Side-chain changes in a nanobody against a spore coat protein U domain

The target was a spore coat protein U domain-containing protein from Pseudomonadota: MHARKSLLALLTTAALSAAGAAHAGPPVAITIKNLGTADAAYSIVGSNETSTYANATPKPAASVPPGATNTYSVQSTISPDVNYAVVRYKIGNKTCVFNTNYVNGYTSGGIKVPSWNKSYTASGGATCTATITSTNISTHAWAVEFTIK

The starting binder was a nanobody of 125 residues: QVQLVETGGGLVQTGGSLRLSCKASGRTSSIYAVGWFRQAPGKERDFVAKINWSGGSTTYADSVKGRFTISRDNASNMVYLLMNNLKPEDTAVYYCAAKLKFLQPFSGLQLWVYWGQGTQVTVSS

Predicted complex (target, then binder):
Amino acid sequence: MHARKSLLALLTTAALSAAGAAHAGPPVAITIKNLGTADAAYSIVGSNETSTYANATPKPAASVPPGATNTYSVQSTISPDVNYAVVRYKIGNKTCVFNTNYVNGYTSGGIKVPSWNKSYTASGGATCTATITSTNISTHAWAVEFTIK
Amino acid sequence: QVQLVETGGGLVQTGGSLRLSCKASGRTSSIYAVGWFRQAPGKERDFVAKINWSGGSTTYADSVKGRFTISRDNASNMVYLLMNNLKPEDTAVYYCAAKLKFLQPFSGLQLWVYWGQGTQVTVSS
């Protein structure tokens, strides 16, 4: 019983881990900080936001109180050369839509070069910031801080 | 995961025409645009044309405007490059590539994350 259970667990874990690693991109650690005076609500509108939620661990909190933060990791299984997150936060009508991604793509010189990108779209009078706070040169994992006010 | 496969390359005389095809498969709903690029021997890879997956908006490099037409068949996920009035300078390996929806606000060759194997076009004088 002990030997059979251990052998099956090891073989299953190794196979699943190898397959998942072959398709997974590097993870992004996201910290959202609410700099406003009312709760910031997490919401999902488009297909990229839907995919981000599916790929997030833990899931983003539905609400972030004033002055609070929420941290989660997003990792896609599209390809080892790609990961992204698109997340939407609202304080009343104030809306920030954040986009961060990693792409390991070809330059015109024919070599693959990693890049990390961030952007936001602000509406309803929101003040949004997006900052890449770290990148790991070995794993290509990265971290971002998003703020809404 | 998107796979792209080019067909339709070949040898053609100056002034001739060729139509390249690019079959997209897999998670094609993630595509923002498909583009054609080309690389001549000893040269860097150059943009030729692109078509947006939604709405079908097209963009062309100046060197091919009026001679090349990019089009798409929504039902089959085929993208075509019709090349008319071909010149020796059009000789290259032609690649189709896909840009994903989440990359729309960013620019640069490196953001075209899926590529086909390429198809050779040779224009003889």

The site lay mostly on the target's strands and mixed nonpolar side chains, such as Val82 and Val103, with polar ones, such as Asn99, Asn101 and Asn117. The nanobody reached it mainly through its CDR3 loop, while framework residue Glu44 hydrogen-bonded to target Ser108. Numbering runs sequentially along each chain, not by an antibody scheme. Nothing was tested at the bench, and all structures and effects on binding are computed predictions.

Each mutant was made from the best design so far, called the reference, and compared with it. All changes were in the binder, and in CDR3 unless noted.

Methionine in place of Gln104 was predicted to be very harmful. The glutamine had made no steady contact with the target, yet the mutant could not be docked with confidence. No lost side-chain contact explained this.

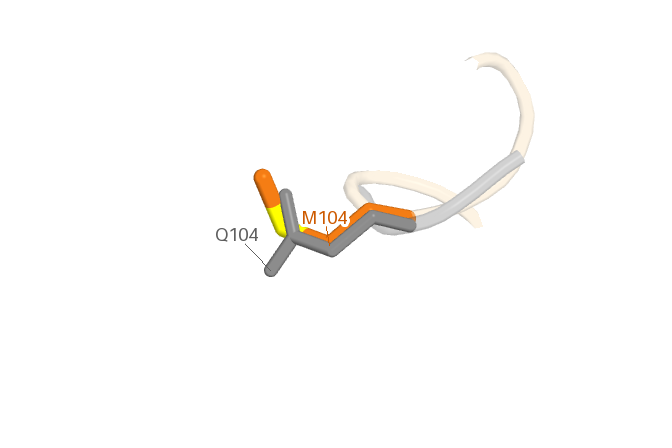
Methionine in place of binder Gln104, with no target residue near enough to draw; close-ups show old side chains in gray, new ones in orange and target residues in blue. Each close-up shows one of several predicted models, with close polar atoms joined by dashes; the description keeps to bonds found in a majority of the models.

A mutant with serine in place of Leu109 and isoleucine in place of Gln110 ranked far worse. Leu109 had rested against target Thr107 and Ser108, while Gln110 had touched target Gly105 and shared a backbone hydrogen bond with target Tyr106. No reliable complex emerged. Serine offers less nonpolar surface and isoleucine branches close to the backbone, so either could have disturbed this stretch.

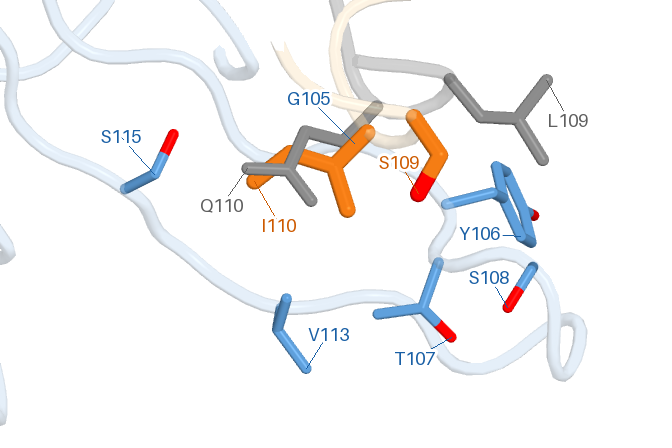
Serine and isoleucine in place of binder Leu109 and Gln110, near target Gly105, Tyr106, Thr107 and Ser108.

Leucine in place of Phe102, with phenylalanine in place of Leu103, gave a poorer predicted binder. Phe102 had lain against target Val82, Tyr84 and Asn101, with its backbone hydrogen-bonded to target Asn99. Leucine kept only Tyr84. The new ring at 103 retained that position's contacts with target Asn101 and Val103 and added Val82, but moving the ring one place along was not an even exchange.

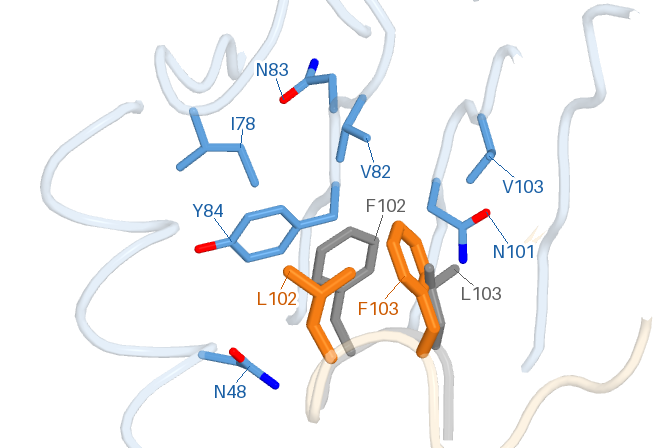
Leucine and phenylalanine in place of binder Phe102 and Leu103, near target Val82, Tyr84, Asn101 and Val103.

With asparagine in place of Phe102 and histidine in place of Leu111, the design ranked much worse. Its placement on the target became uncertain. Both old side chains had covered nonpolar surface, Phe102 at target Val82 and Tyr84 and Leu111 at target Val103, and polar replacements probably suited those surfaces less well.

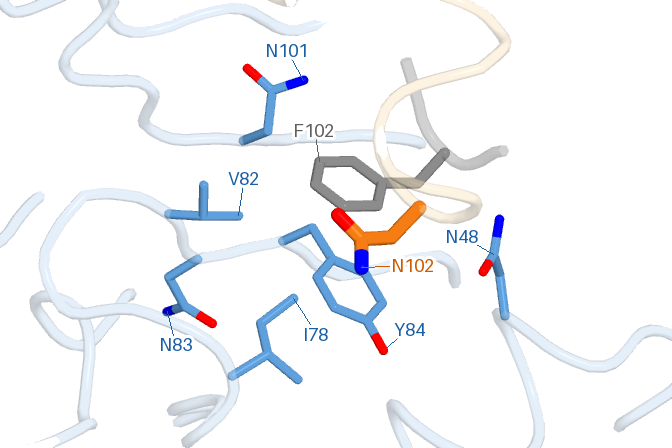
Asparagine in place of binder Phe102, near target Val82, Tyr84 and Asn101.

Phenylalanine in place of Leu111 was predicted to be helpful. The leucine had touched only target Val103, whereas the ring kept that contact and also reached target Asn117. A larger, flat, nonpolar side chain apparently spanned the two neighbouring strands better. This mutant became the reference.

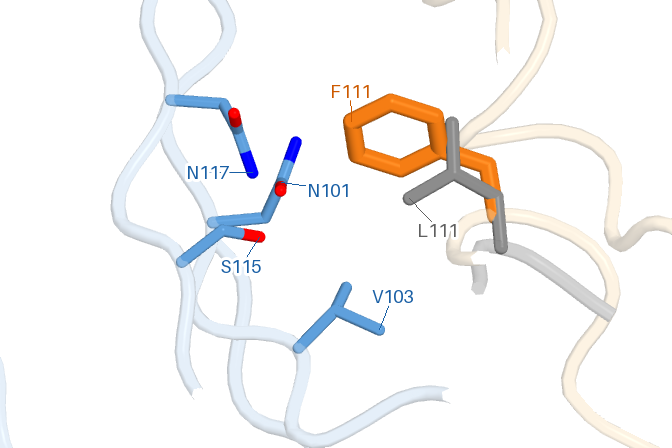
Phenylalanine in place of binder Leu111, near target Val103 and Asn117.

Tyrosine in place of Phe102, together with glutamate in place of Leu103, made a far poorer predicted binder. The nanobody shifted on the target. Tyr102 hydrogen-bonded to target Asn99 and Asn101, and binder Arg27 found target His23 and Thr77. However, Glu103 gave up the leucine's packing and made only a backbone hydrogen bond to target Asn48. Binder Glu44 and Arg45 lost their bonds to target Ser108, and binder Phe111 left target Asn117. The new hydrogen bonds evidently did not make up for these losses.

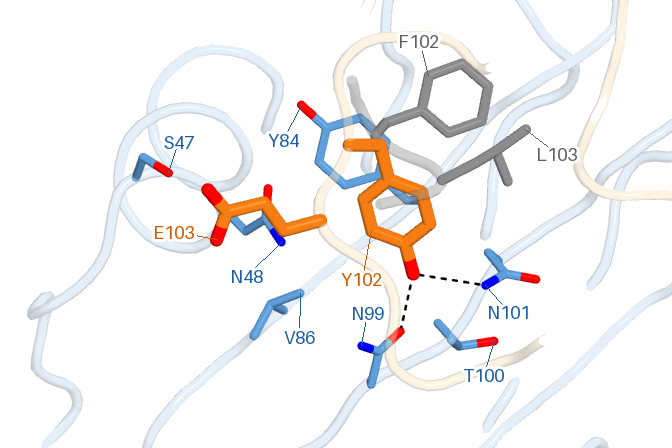
Tyrosine and glutamate in place of binder Phe102 and Leu103, with the old binder laid onto the new pose near target Asn48, Tyr84, Asn99 and Asn101.

The same tyrosine in place of Phe102, now with serine in place of Leu103, ranked worse than the reference. Tyr102 still lay against target Val82 and Tyr84, but the small serine only grazed target Asn101 and no longer reached target Val103. The backbone bond between binder Arg45 and target Ser108 also disappeared. Since both mutants carried the tyrosine, the milder loss here suggested that glutamate was less suitable than serine at 103.

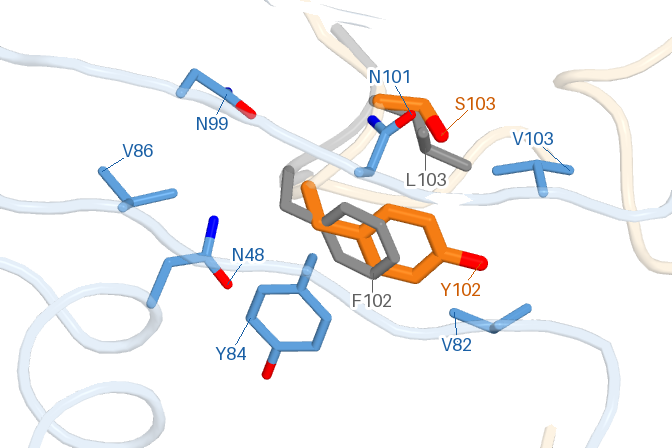
Tyrosine and serine in place of binder Phe102 and Leu103, near target Val82, Tyr84, Asn101 and Val103.

Valine in place of Pro105 and tyrosine in place of Trp112 produced a better predicted binder. The contacts did not show why. Proline had brushed target Asn99 and Ser119, valine brushed only Ser119, and neither aromatic residue at 112 touched the target steadily. An effect on loop shape was possible, but neither change could be credited alone. Both entered the reference.

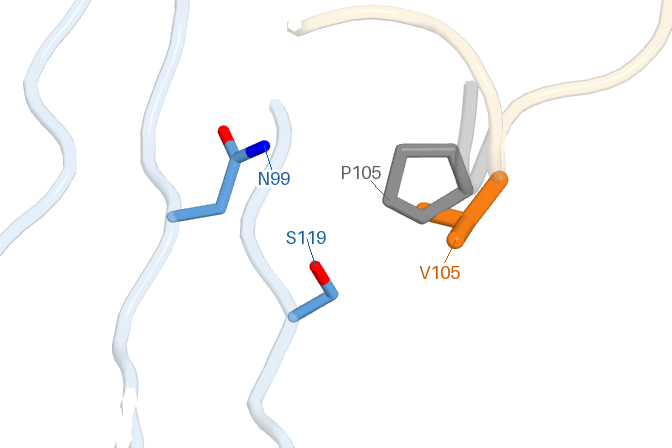
Valine in place of binder Pro105, near target Asn99 and Ser119.

Arginine in place of Phe106, combined with phenylalanine in place of Leu109, was predicted to be strongly harmful. Phe106 had covered target Asn117, Lys118 and Ser119, and Leu109 had lain along target Tyr106, Thr107 and Ser108. The mutant had no dependable binding position. Arginine would bring a positive charge near target Lys118, and a ring at 109 might fit poorly, but the two effects could not be separated.

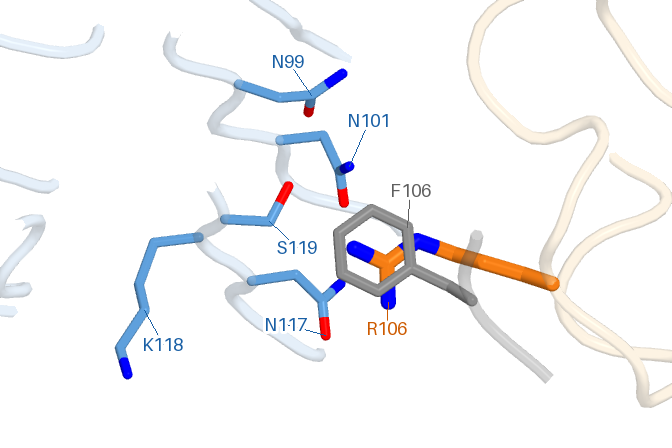
Arginine in place of binder Phe106, near target Asn117, Lys118 and Ser119.

Lysine in place of Val113 ranked far worse. Like the valine, it touched target Val82, but binder Trp115 lost its contact with target Tyr106. The charged group may have been costly to accommodate beside a nonpolar patch, even with target Asp81 nearby.

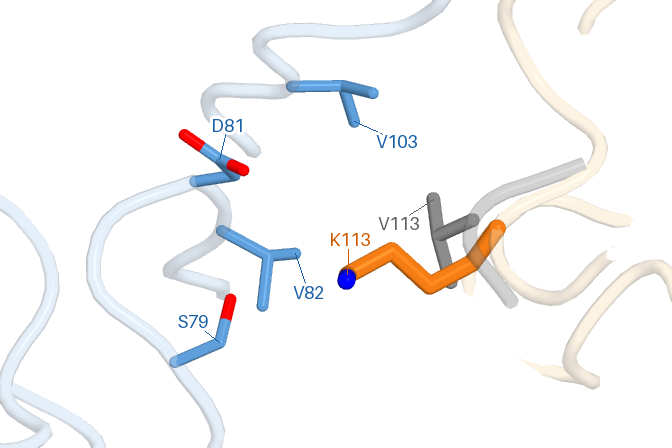
Lysine in place of binder Val113, near target Asp81, Val82 and Val103.

A much poorer predicted binder resulted from leucine in place of Phe102 with isoleucine in place of Leu109. Leucine at 102 again kept only target Tyr84. Ile109 held target Thr107 and Ser108 but lost Tyr106, perhaps because it branches differently. Binder Phe106 gained a contact with target Asn99, which did not appear to compensate.

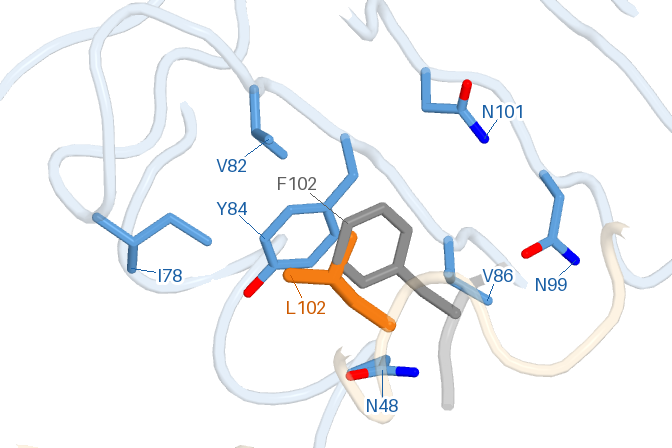
Leucine in place of binder Phe102, near target Val82, Tyr84, Asn99 and Asn101.

Arginine in place of Trp53, in CDR2, and proline in place of Val113 were together predicted to be harmful. Neither residue at 53 had a steady target contact. Proline preserved the contact with target Val82, but binder Phe111 came away from target Val103. Proline restricts the backbone and may have displaced the nearby ring.

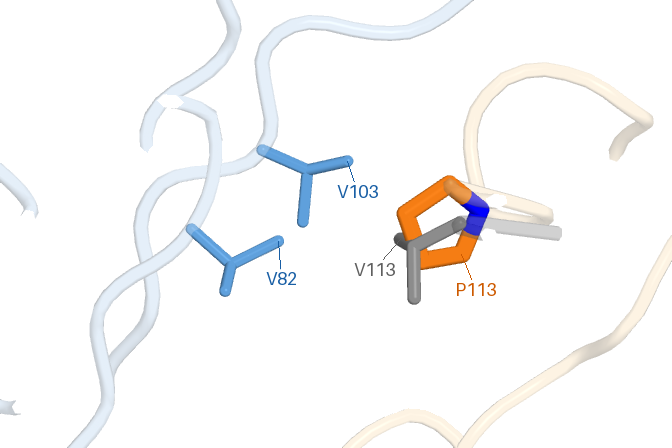
Proline in place of binder Val113, near target Val82 and Val103.

Isoleucine in place of Phe102, paired with methionine in place of Val113, ranked better. Ile102 touched only target Tyr84, while the longer Met113 traded target Val82 for Asp81 and Val103. Elsewhere, the backbone of binder Lys101 hydrogen-bonded to target Asn48, and binder Val105 and Phe106 settled against target Asn99. Leucine at 102 had kept the same lone contact in poorer mutants, so the gain may have come from the methionine or from a resettling of the loop. Both changes were carried into the reference.

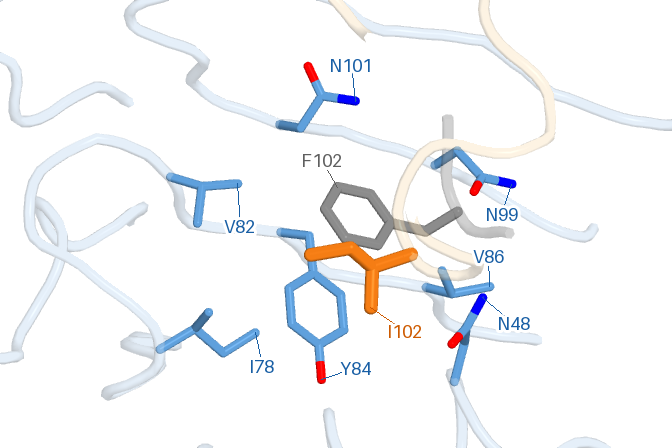
Isoleucine in place of binder Phe102, near target Asn48, Val82, Tyr84 and Asn101.

The mutant carrying proline in place of Ile102 and threonine in place of Phe106 was a far poorer predicted binder. It could not be placed reliably. Ile102 had touched target Tyr84, and Phe106 had by then spread across target Asn99, Asn101, Asn117, Lys118 and Ser119. Threonine was probably too small to cover that surface, and proline may also have bent the loop.

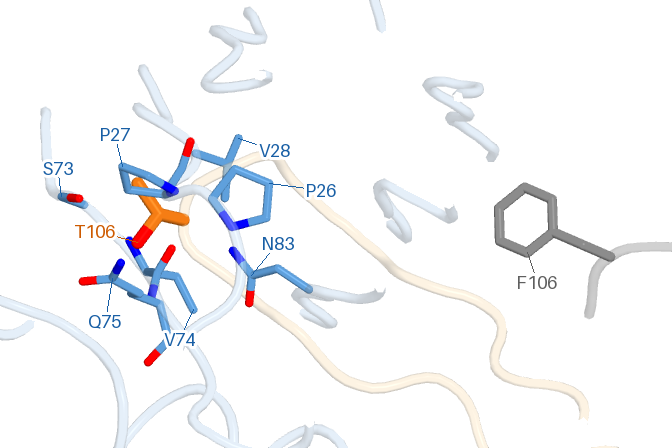
Threonine in place of binder Phe106, with the mutant laid onto the earlier design's pose and target Val28, Val74, Gln75 and Asn83 among the residues drawn.

Methionine in place of Gln104, tried on this newer reference, was predicted to be harmless, ranking about the same. Neither side chain made a steady target contact, and the glutamine was kept. The contrast with the starting design suggested that the effect depended on the surrounding loop, or that the earlier prediction was fragile.

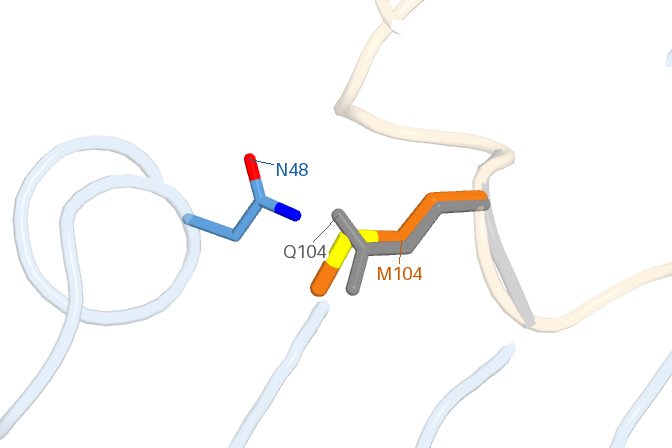
Methionine in place of binder Gln104, near target Asn48.

Tyrosine in place of Leu103 ranked much worse. It touched target Asn101 and Val103 just as leucine had, and binder Met113 even gained target Val82 and Asn104, so the contacts alone did not explain the drop. A bulky ring with a hydroxyl may have fitted less comfortably, consistent with the earlier poor showing of the mutant with phenylalanine here.

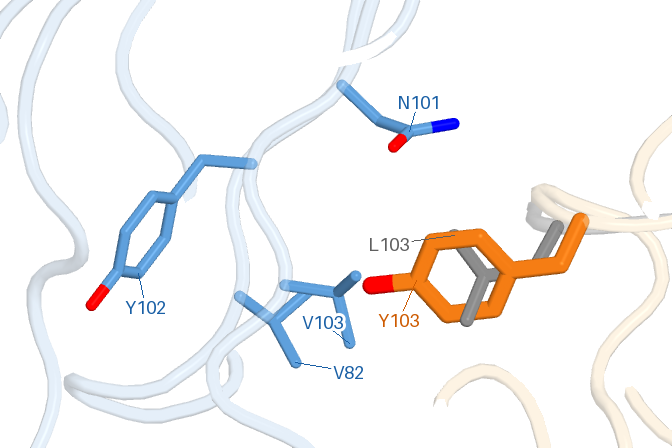
Tyrosine in place of binder Leu103, near target Val82, Asn101 and Val103.

Arginine in place of Val105 was predicted to be highly harmful. The valine had rested against target Asn99, and the mutant yielded no trustworthy complex. A long, charged side chain was probably hard to fit where compact proline and valine had been accommodated.

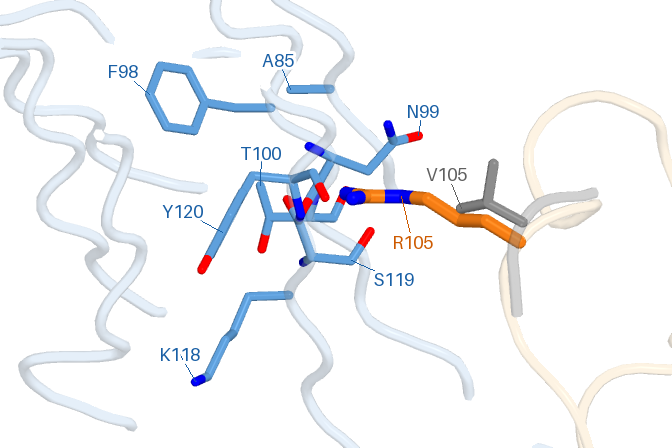
Arginine in place of binder Val105, with the mutant laid onto the earlier design's pose near target Asn99, Lys118 and Ser119.

The best design overall carried isoleucine in place of Phe102, valine in place of Pro105, phenylalanine in place of Leu111, tyrosine in place of Trp112 and methionine in place of Val113. It ranked far better than the start, and its interface was predicted with confidence.

Its sequence was: QVQLVETGGGLVQTGGSLRLSCKASGRTSSIYAVGWFRQAPGKERDFVAKINWSGGSTTYADSVKGRFTISRDNASNMVYLLMNNLKPEDTAVYYCAAKLKILQVFSGLQFYMYWGQGTQVTVSS

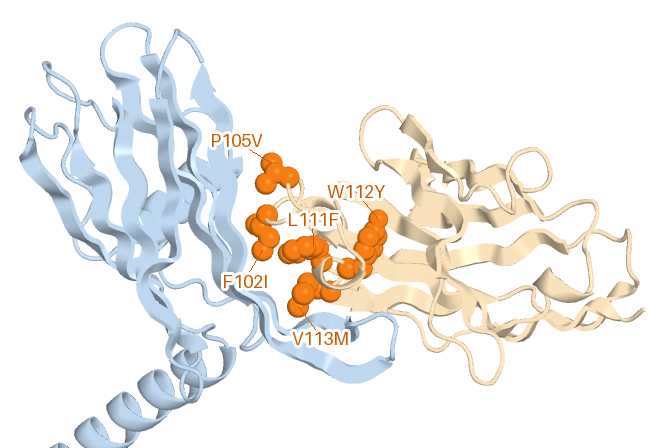
The whole final complex, with the target in pale blue, the binder in pale orange and side chains that differ from the start as orange spheres.

The predictions favored a binder that laid uncharged, mostly nonpolar CDR3 side chains across the target's strands. They favored phenylalanine at 111 over target Val103 and Asn117, the only improvement isolated by a single change, and leucine at 103 against target Asn101 and Val103. Binder Phe106, over target Asn99 and Asn117 to Ser119, and binder Leu109, along target Tyr106 to Ser108, also appeared worth keeping, although they were only ever changed in pairs. Isoleucine at 102 against target Tyr84 was favored together with methionine at 113 against target Asp81 and Val103, as was compact valine at 105 together with tyrosine at 112. Framework residues completed the interface, with Glu44 and Arg45 bonded to target Ser108, Trp115 on target Tyr106 and Gln1 on target Ile78.

The predictions disfavored a positive charge at binder position 105 or 113 and tyrosine at 103. Less directly, they argued against small or charged residues at 103 and 106, and against trading nonpolar packing for new hydrogen bonds, even on a site rich in asparagine.